Redesigning a nanobody against 8-oxo-dGTP diphosphatase

The target is 8-oxo-dGTP diphosphatase from Desulfovibrionaceae: MRVVPVVAGILWRGDRFLAVCRPEGKPRAGAWEFPGGKVEPGETPEEALARELGEELGVRPLTASLWREVRHDYPELSVALRFYHVTRFEGEPFPHEGHGLAWMTRTEALALPFLEADLELVADLPDRP

The starting nanobody, numbered sequentially like the target: EVQLVESGGGLVQAGGSLRLSCAASGFTISDWNTYWYRQAPGKEREWVAAIYRSGLINYADSVKGRFTISRDNSKNTVYLQMNSLKPEDTAVYYCNVVYEYNPWNADAYWGQGTQVTVSS

The two are predicted to dock like this:
């Protein structure tokens, strides 16, 4: 079974973190998730995180720490996800790829249609990084 | 042939109850994530509830405690039980099903909607 490495960033401002909502025209339009994407050949996970956050949001992570590694099995492949707490970053998040953006608490996030793989992680998030 | 048909809408007094159905044919609904959305005139479509293929369930804050989503695999149908209805629940309710092949590729179907009107 093919396993794809994926990184995601949990950007914090105080007790709120940033989640993104997939735009119309994308698979799972309207689903909420953490910003991130595939680790490309030749990249470390940290390099991929920085690239993805730059591409999607126009931010550069300054302080990021690995919080959780999980595997999620899909019909076509498995993903190996690394979630990072990003507690310092440069730039103001802007939806360069058309995502909806929202700063939210854990409680608010649990009341949104997150991707199934992300919901258990949202429930496990601390109130603060 | 794939079909997704909502039913169970109607006119009800505030405080009343309705049960919506989302019946699937041409595929097994329990292999898909199922969402209920609603849209009132002049407003954006709003997510209401989800039941995932794993059986995990989630609700929007505005309906939590009043609405219950469930799935009956023998009837290939997902339900939305709506209790303690308020005029602000008035909307067309849509069923949406999603099959995720991977994080970057999915199929989705939408029903045509069923009208719910709650009078004061």
């Amino acid at each position: 079974m093919r396993v794809v490495p994926v990184v995601a960033g949990i950007l914090w401002r105080g007790d709120r973190f940033l989640a993104v909502c997939r735009p119309e025209g994308k698979p799972r339009a309207g689903a909420w998730e953490f910003p991130g994407g595939k680790v490309e050949p030749g990249e470390t996970p940290e390099e991929a995180l920085a690239r993805e956050l730059g591409e999607e949001l126009g931010v550069r992570p300054l302080t990021a720490s690995l919080w959780r590694e999980v595997r999620h099995d899909y019909p076509e492949l498995s993903v190996a996800l690394r979630f990072y707490h990003v507690t310092r970053f440069e730039g103001e998040p802007f939806p360069h790829e058309g995502h909806g953006l929202a700063w939210m608490t854990r409680t608010e996030a649990l009341a949104l249609p997150f991707l199934e793989a992300d919901l258990e992680l949202v429930a496990d998030l601390p109130d603060r990084p | 042939e794939v079909q997704l048909v909502e039913s169970g809408g109607g006119l009800v007094q505030a405080g009343g109850s309705l049960r919506l159905s989302c019946a699937a044919s041409g595929f097994t609904i329990s292999d898909w994530n199922t969402y209920w959305y609603r849209q009132a005139p002049g407003k954006e479509r709003e997510w209401v509830a989800a039941i995932y293929r794993s059986g995990l369930i989630n609700y929007a804050d505005s309906v939590k405690g009043r609405f219950t989503i469930s799935r009956d695999n023998s009837k290939n149908t997902v339900y939305l039980q709506m209790n303690s209805l308020k005029p602000e629940d008035t909307a067309v309710y849509y069923c949406n099903v999603v099959y995720e092949y991977n994080p970057w590729n999915a199929d989705a179907y939408w029903g045509q909607g069923t009208q719910v009107t709650v009078s004061s």

All structures and outcomes here come from computation and interface scoring, not from experiment.

The first mutant makes two changes in the nanobody's CDR2, S54D and L56H. S54 hydrogen-bonds to the target's E116, and L56 rests against its L119. Predicted binding is greatly reduced, and the mutant cannot be placed reliably. Aspartate may repel E116, and histidine may be too polar for L119. The starting design remains the running best.

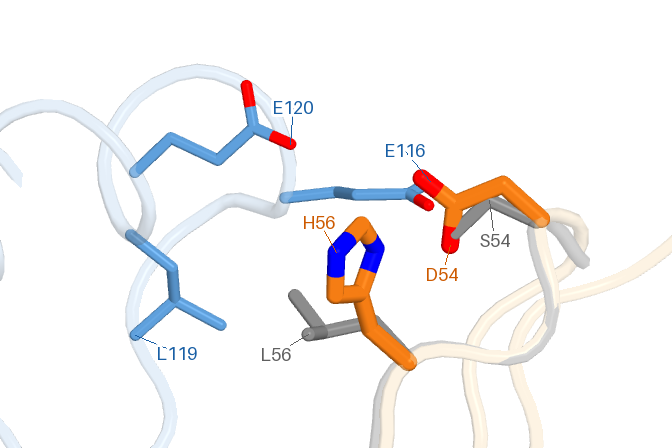
S54D and L56H, overlaid on the earlier pose near E116, L119 and E120, with old side chains gray, new ones orange and target residues blue. These views use one predicted model apiece and draw its polar contacts as dashes; a bond that most other predictions lack is treated as absent in the text.

Next come R53F and L56S, with Y99I in CDR3. R53 grazes the target's H72, D73, Y74 and E116, L56 meets L119, and Y99 lies against P75. The result is a large predicted loss, with no dependable pose. Smaller side chains at 56 and 99 may give up useful hydrophobic contact.

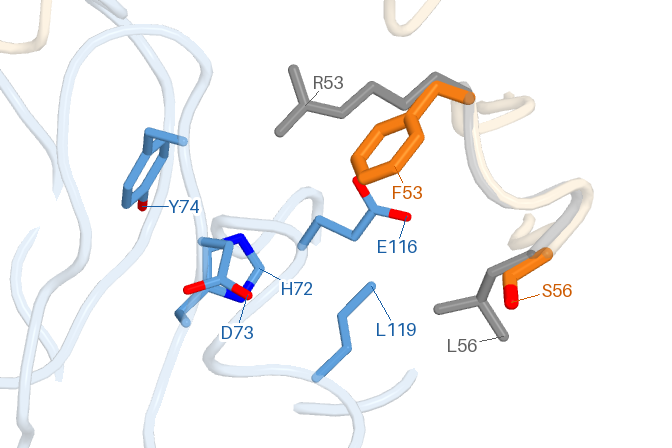
R53F and L56S, overlaid on the earlier pose near the target's H72, D73, Y74, E116 and L119.

Another mutant combines R53S with N102D and A108S in CDR3. R53 makes only glancing contacts and A108 no consistent ones, while N102 hydrogen-bonds to the target's E76 and touches L77. It is far inferior by the score, and its placement is uncertain. N102D is a plausible cause, since it swaps a hydrogen-bond donor for a negative charge beside a glutamate.

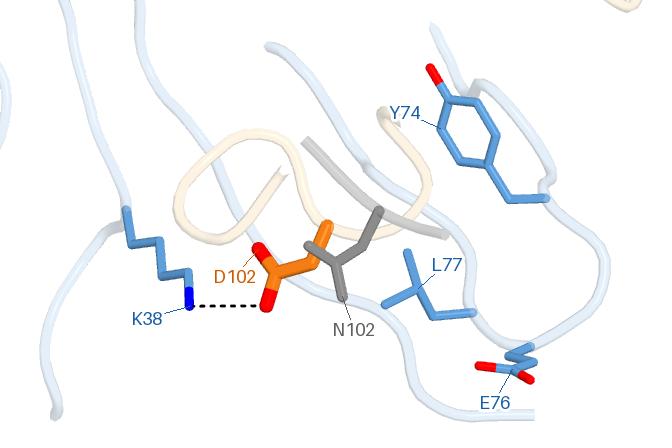
N102D beside the target's Y74, E76 and L77.

Y35W, S54K and Y101L span all three CDRs. Y35 hydrogen-bonds to the target's R28 and S54 to E116, while Y101 touches E76 and bonds with it backbone to backbone. This mutant is predicted to bind better and becomes the running best. W35 lies against the target's R28, A31 and P113. K54 touches E116, bonds to it through the backbone and forms a salt bridge with E120, and L101 keeps the tyrosine's contacts. A broader ring and a positive charge near glutamates may both help.

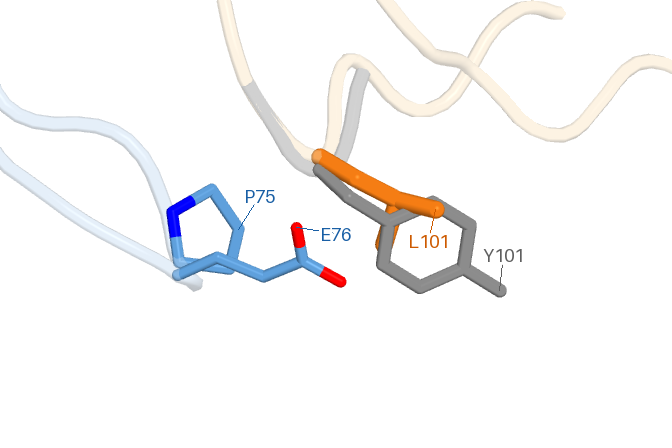
Y101L beside the target's P75 and E76.

That design next receives R53S, N58R and V98R. R53 now forms a salt bridge with the target's E116, N58 in CDR2 hydrogen-bonds to the backbone of L110 and L112, and V98 in CDR3 touches R28. Predicted binding is sharply reduced. With no trustworthy pose, the contacts cannot show why, and the changes are dropped.

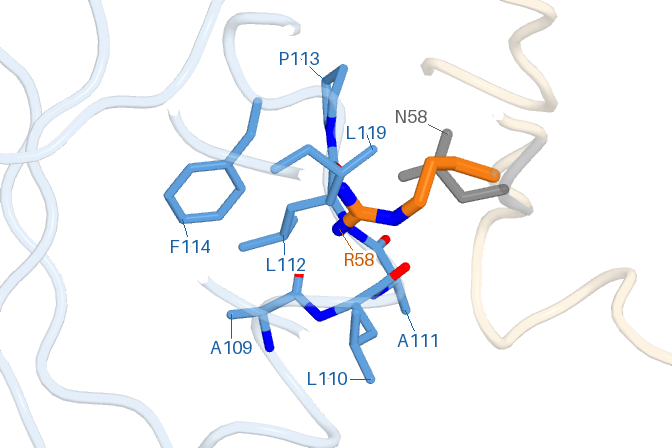
N58R, overlaid on the earlier pose near the target's L110, L112 and L119.

R53S and V98R are then tried with N33S in CDR1. N33 only brushes the target's E116, R53 pairs with it, and V98 meets R28. This combination is superior by the score and takes over as the running best. S33 still brushes E116, S53 hydrogen-bonds to it, and R98 bonds to the backbone of the target's A29. The nanobody's P103 gains a backbone bond to R28, though W35 loses touch with R28 and L56 with L119. The new hydrogen bonds may outweigh those losses, and the contrast with the previous mutant suggests that N58R hurt there or that N33S helps here.

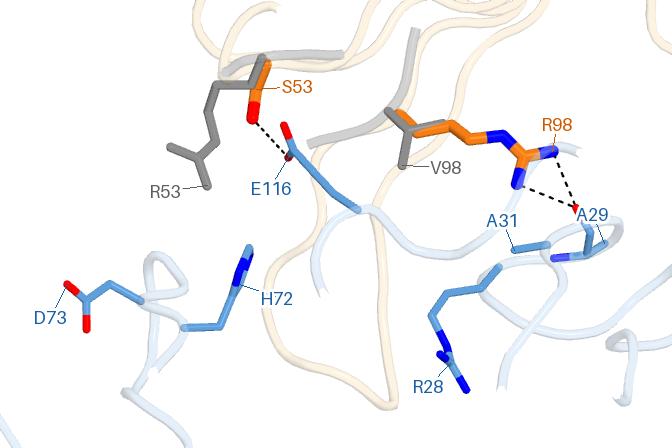
R53S and V98R near the target's R28, A29 and E116.

The following mutant carries K54S, N58Q and W104F. K54 now contacts the target's H72 and E116, N58 holds the backbone of L110 and L112, and W104 in CDR3 nestles against V6, K38 and L77. It is predicted to bind much worse and is set aside. Q58 keeps the backbone bonds and reaches L119, but S54 only bonds to E116 and F104 retains just K38. Although P103 picks up L77, L56 loses a contact with E120. The smaller ring and the lost lysine are the likelier culprits.

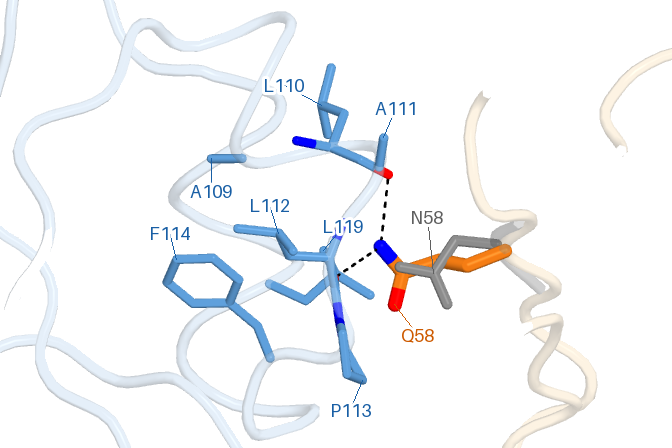
N58Q beside the target's L110, L112 and L119.

L56P and N58R come as a pair in CDR2. L56 currently touches the target's E120, and N58 bonds to the backbone of L110 and L112. The pair brings a predicted gain and becomes the running best. Both new residues lie against the target's L119, and the asparagine's bonds are gone. Covering that leucine with proline's ring and arginine's long stem may be worth more. Since N58R earlier appeared in a large predicted loss, its effect probably depends on the accompanying changes.

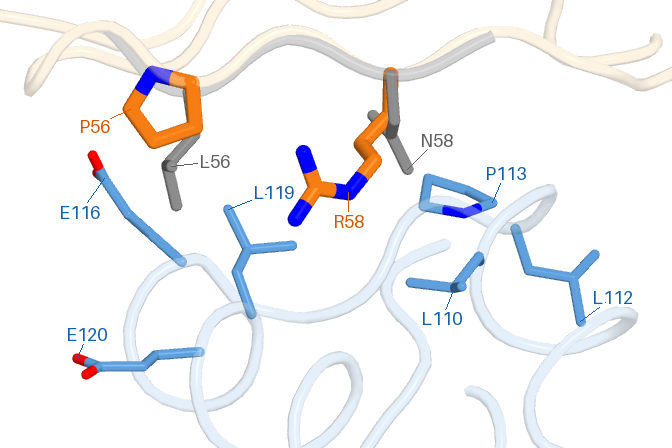
L56P and N58R near the target's L110, L112, L119 and E120.

Next are Y52F in CDR2, and R98G and E100T in CDR3. Y52 hydrogen-bonds to the backbone of the target's F114 and sits against E116 and L119. R98 bonds to A29, and E100 forms a salt bridge with R28. Predicted binding is heavily reduced, with no reliable pose. Each change removes a polar group that seems to anchor the nanobody, so any could be responsible.

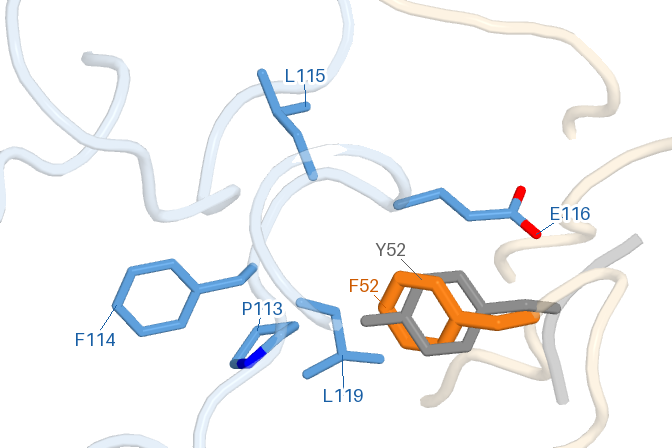
Y52F beside the target's F114, E116 and L119.

Y52P, R98S and L101S alter residues that bond to the target's backbone at F114, A29 and E76, respectively. By the score, the mutant is far inferior, and its position is unresolved. Proline lacks the tyrosine's hydroxyl, and serine at 98 is probably too short to reach A29.

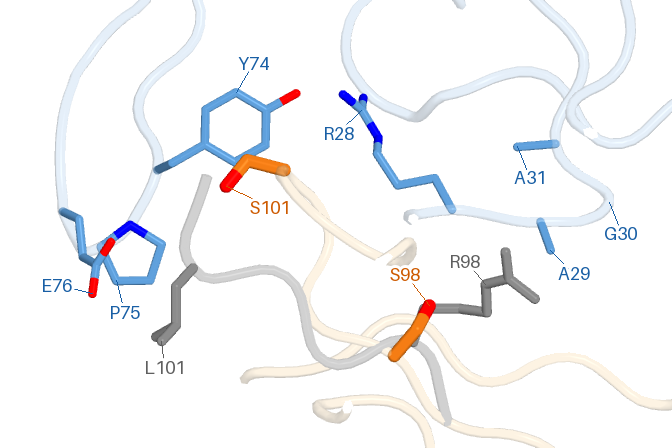
R98S and L101S, overlaid on the earlier pose near the target's A29, P75 and E76.

Y52M is paired with N105R in CDR3. Y52 engages the target's F114, E116 and L119, whereas N105 has no lasting contact. A large predicted loss follows, without a clear pose. Methionine is hydrophobic but cannot donate a hydrogen bond to F114, which may be the problem.

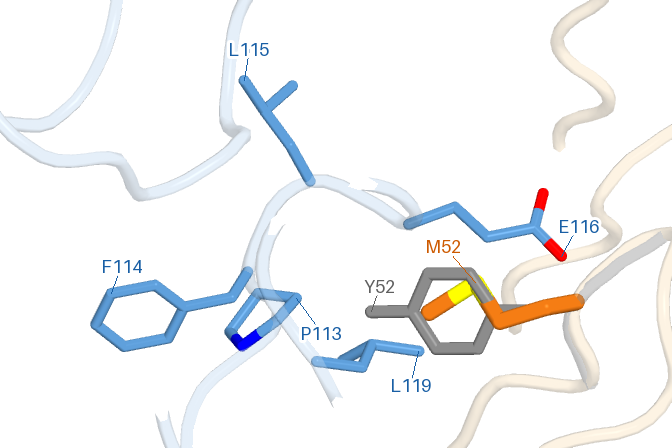
Y52M, overlaid on the earlier pose near the target's F114, E116 and L119.

N102A and W104V both fall in CDR3, where N102 meets the target's E76 and L77, and W104 meets V6, K38 and L77. The mutant is predicted to bind far worse and finds no convincing placement. Alanine cannot make the side-chain bond to E76, and valine probably leaves much of the tryptophan's space empty.

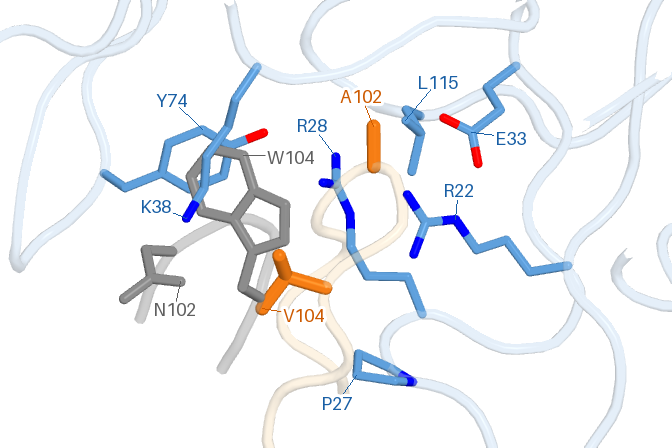
N102A and W104V, overlaid on the earlier pose near the target's R22, K38 and Y74.

Y52R comes with L101Q. Y52 bonds to the target's F114 backbone, and L101 lies along E76. Predicted binding is again much reduced, and the pose is uncertain. Arginine can donate hydrogen bonds, but probably not with the geometry of a rigid tyrosine.

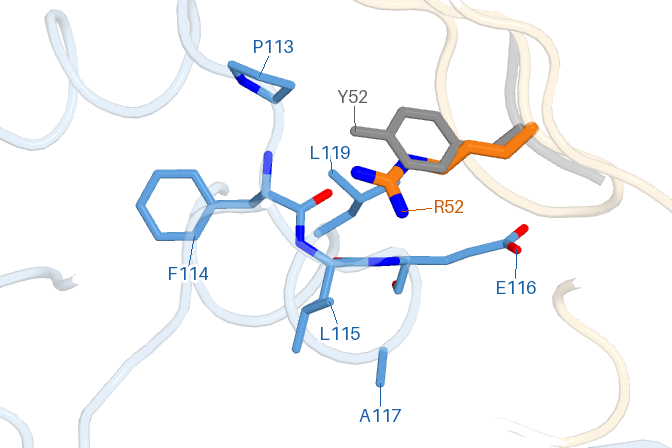
Y52R, overlaid on the earlier pose near the target's F114, E116 and L119.

Y52F returns with Y59F in CDR2 and N105D. Y52 holds the target's F114, Y59 skims L110 and A111, and N105 makes no regular contact. This is a large predicted loss, with no settled pose. Because the other two positions hardly meet the target, suspicion falls on the missing hydroxyl at 52.

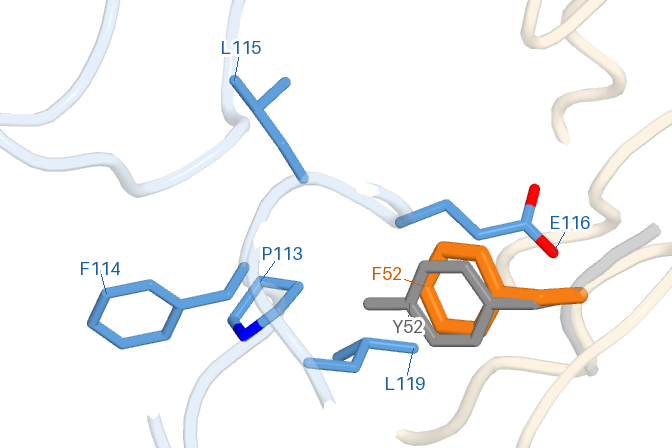
Y52F, overlaid on the earlier pose near the target's F114, E116 and L119.

Y52N, S53G and N105G shorten three side chains. Y52 contacts the target's F114, E116 and L119, S53 hydrogen-bonds to E116, and N105 has no stable partner. The mutant proves far inferior by the score and cannot be positioned with confidence. Asparagine likely lacks the tyrosine's reach, and the glycines may loosen both loops.

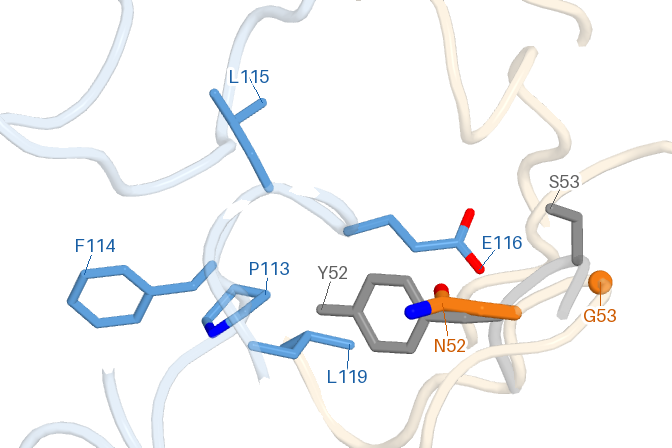
Y52N and S53G, overlaid on the earlier pose near the target's F114, E116 and L119.

The best design overall carries N33S, Y35W, R53S, S54K, L56P, N58R, V98R and Y101L. It has a confidently modelled interface and is predicted to bind far better than the start.

Its sequence is: EVQLVESGGGLVQAGGSLRLSCAASGFTISDWSTWWYRQAPGKEREWVAAIYSKGPIRYADSVKGRFTISRDNSKNTVYLQMNSLKPEDTAVYYCNVRYELNPWNADAYWGQGTQVTVSS

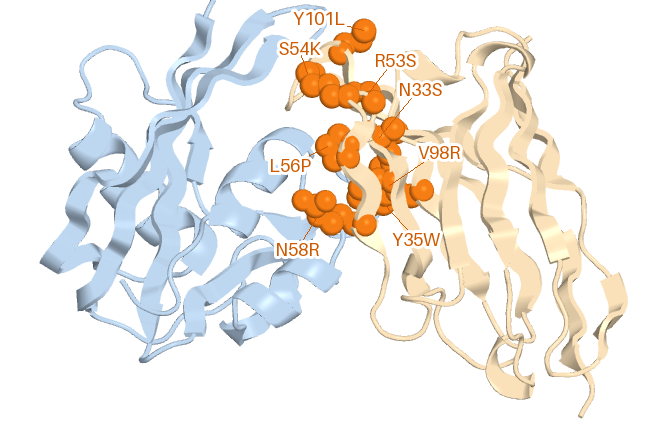
The final complex, with the target pale blue, the nanobody pale orange and side chains that differ from the start as orange spheres.

No change was tested alone, so what this target wants is inferred from combinations. In CDR2, the predictions favor tyrosine at 52, with its ring against the target's E116 and L119 and its hydroxyl available to the F114 backbone. Every mutant replacing it brings a large predicted loss. They also favor serine at 53 and lysine at 54 beside E116, and proline at 56 with arginine at 58 to cover L119. Nearby, the nanobody's W35 and framework W47 offer broad rings to the target's P113.

In CDR3, the predictions favor arginine at 98 for the target's A29 backbone, glutamate at 100 for R28, and asparagine at 102 for E76. Position 101 bonds through its backbone and accepts tyrosine or leucine. P103 lies against the target's Y74 and V79, and a full-sized tryptophan at 104 spans V6, K38 and L77. The modelling argues against replacing Y52, shrinking W104, stripping the polar groups from 98, 100 or 102, and putting acidic residues beside the target's E76 or E116.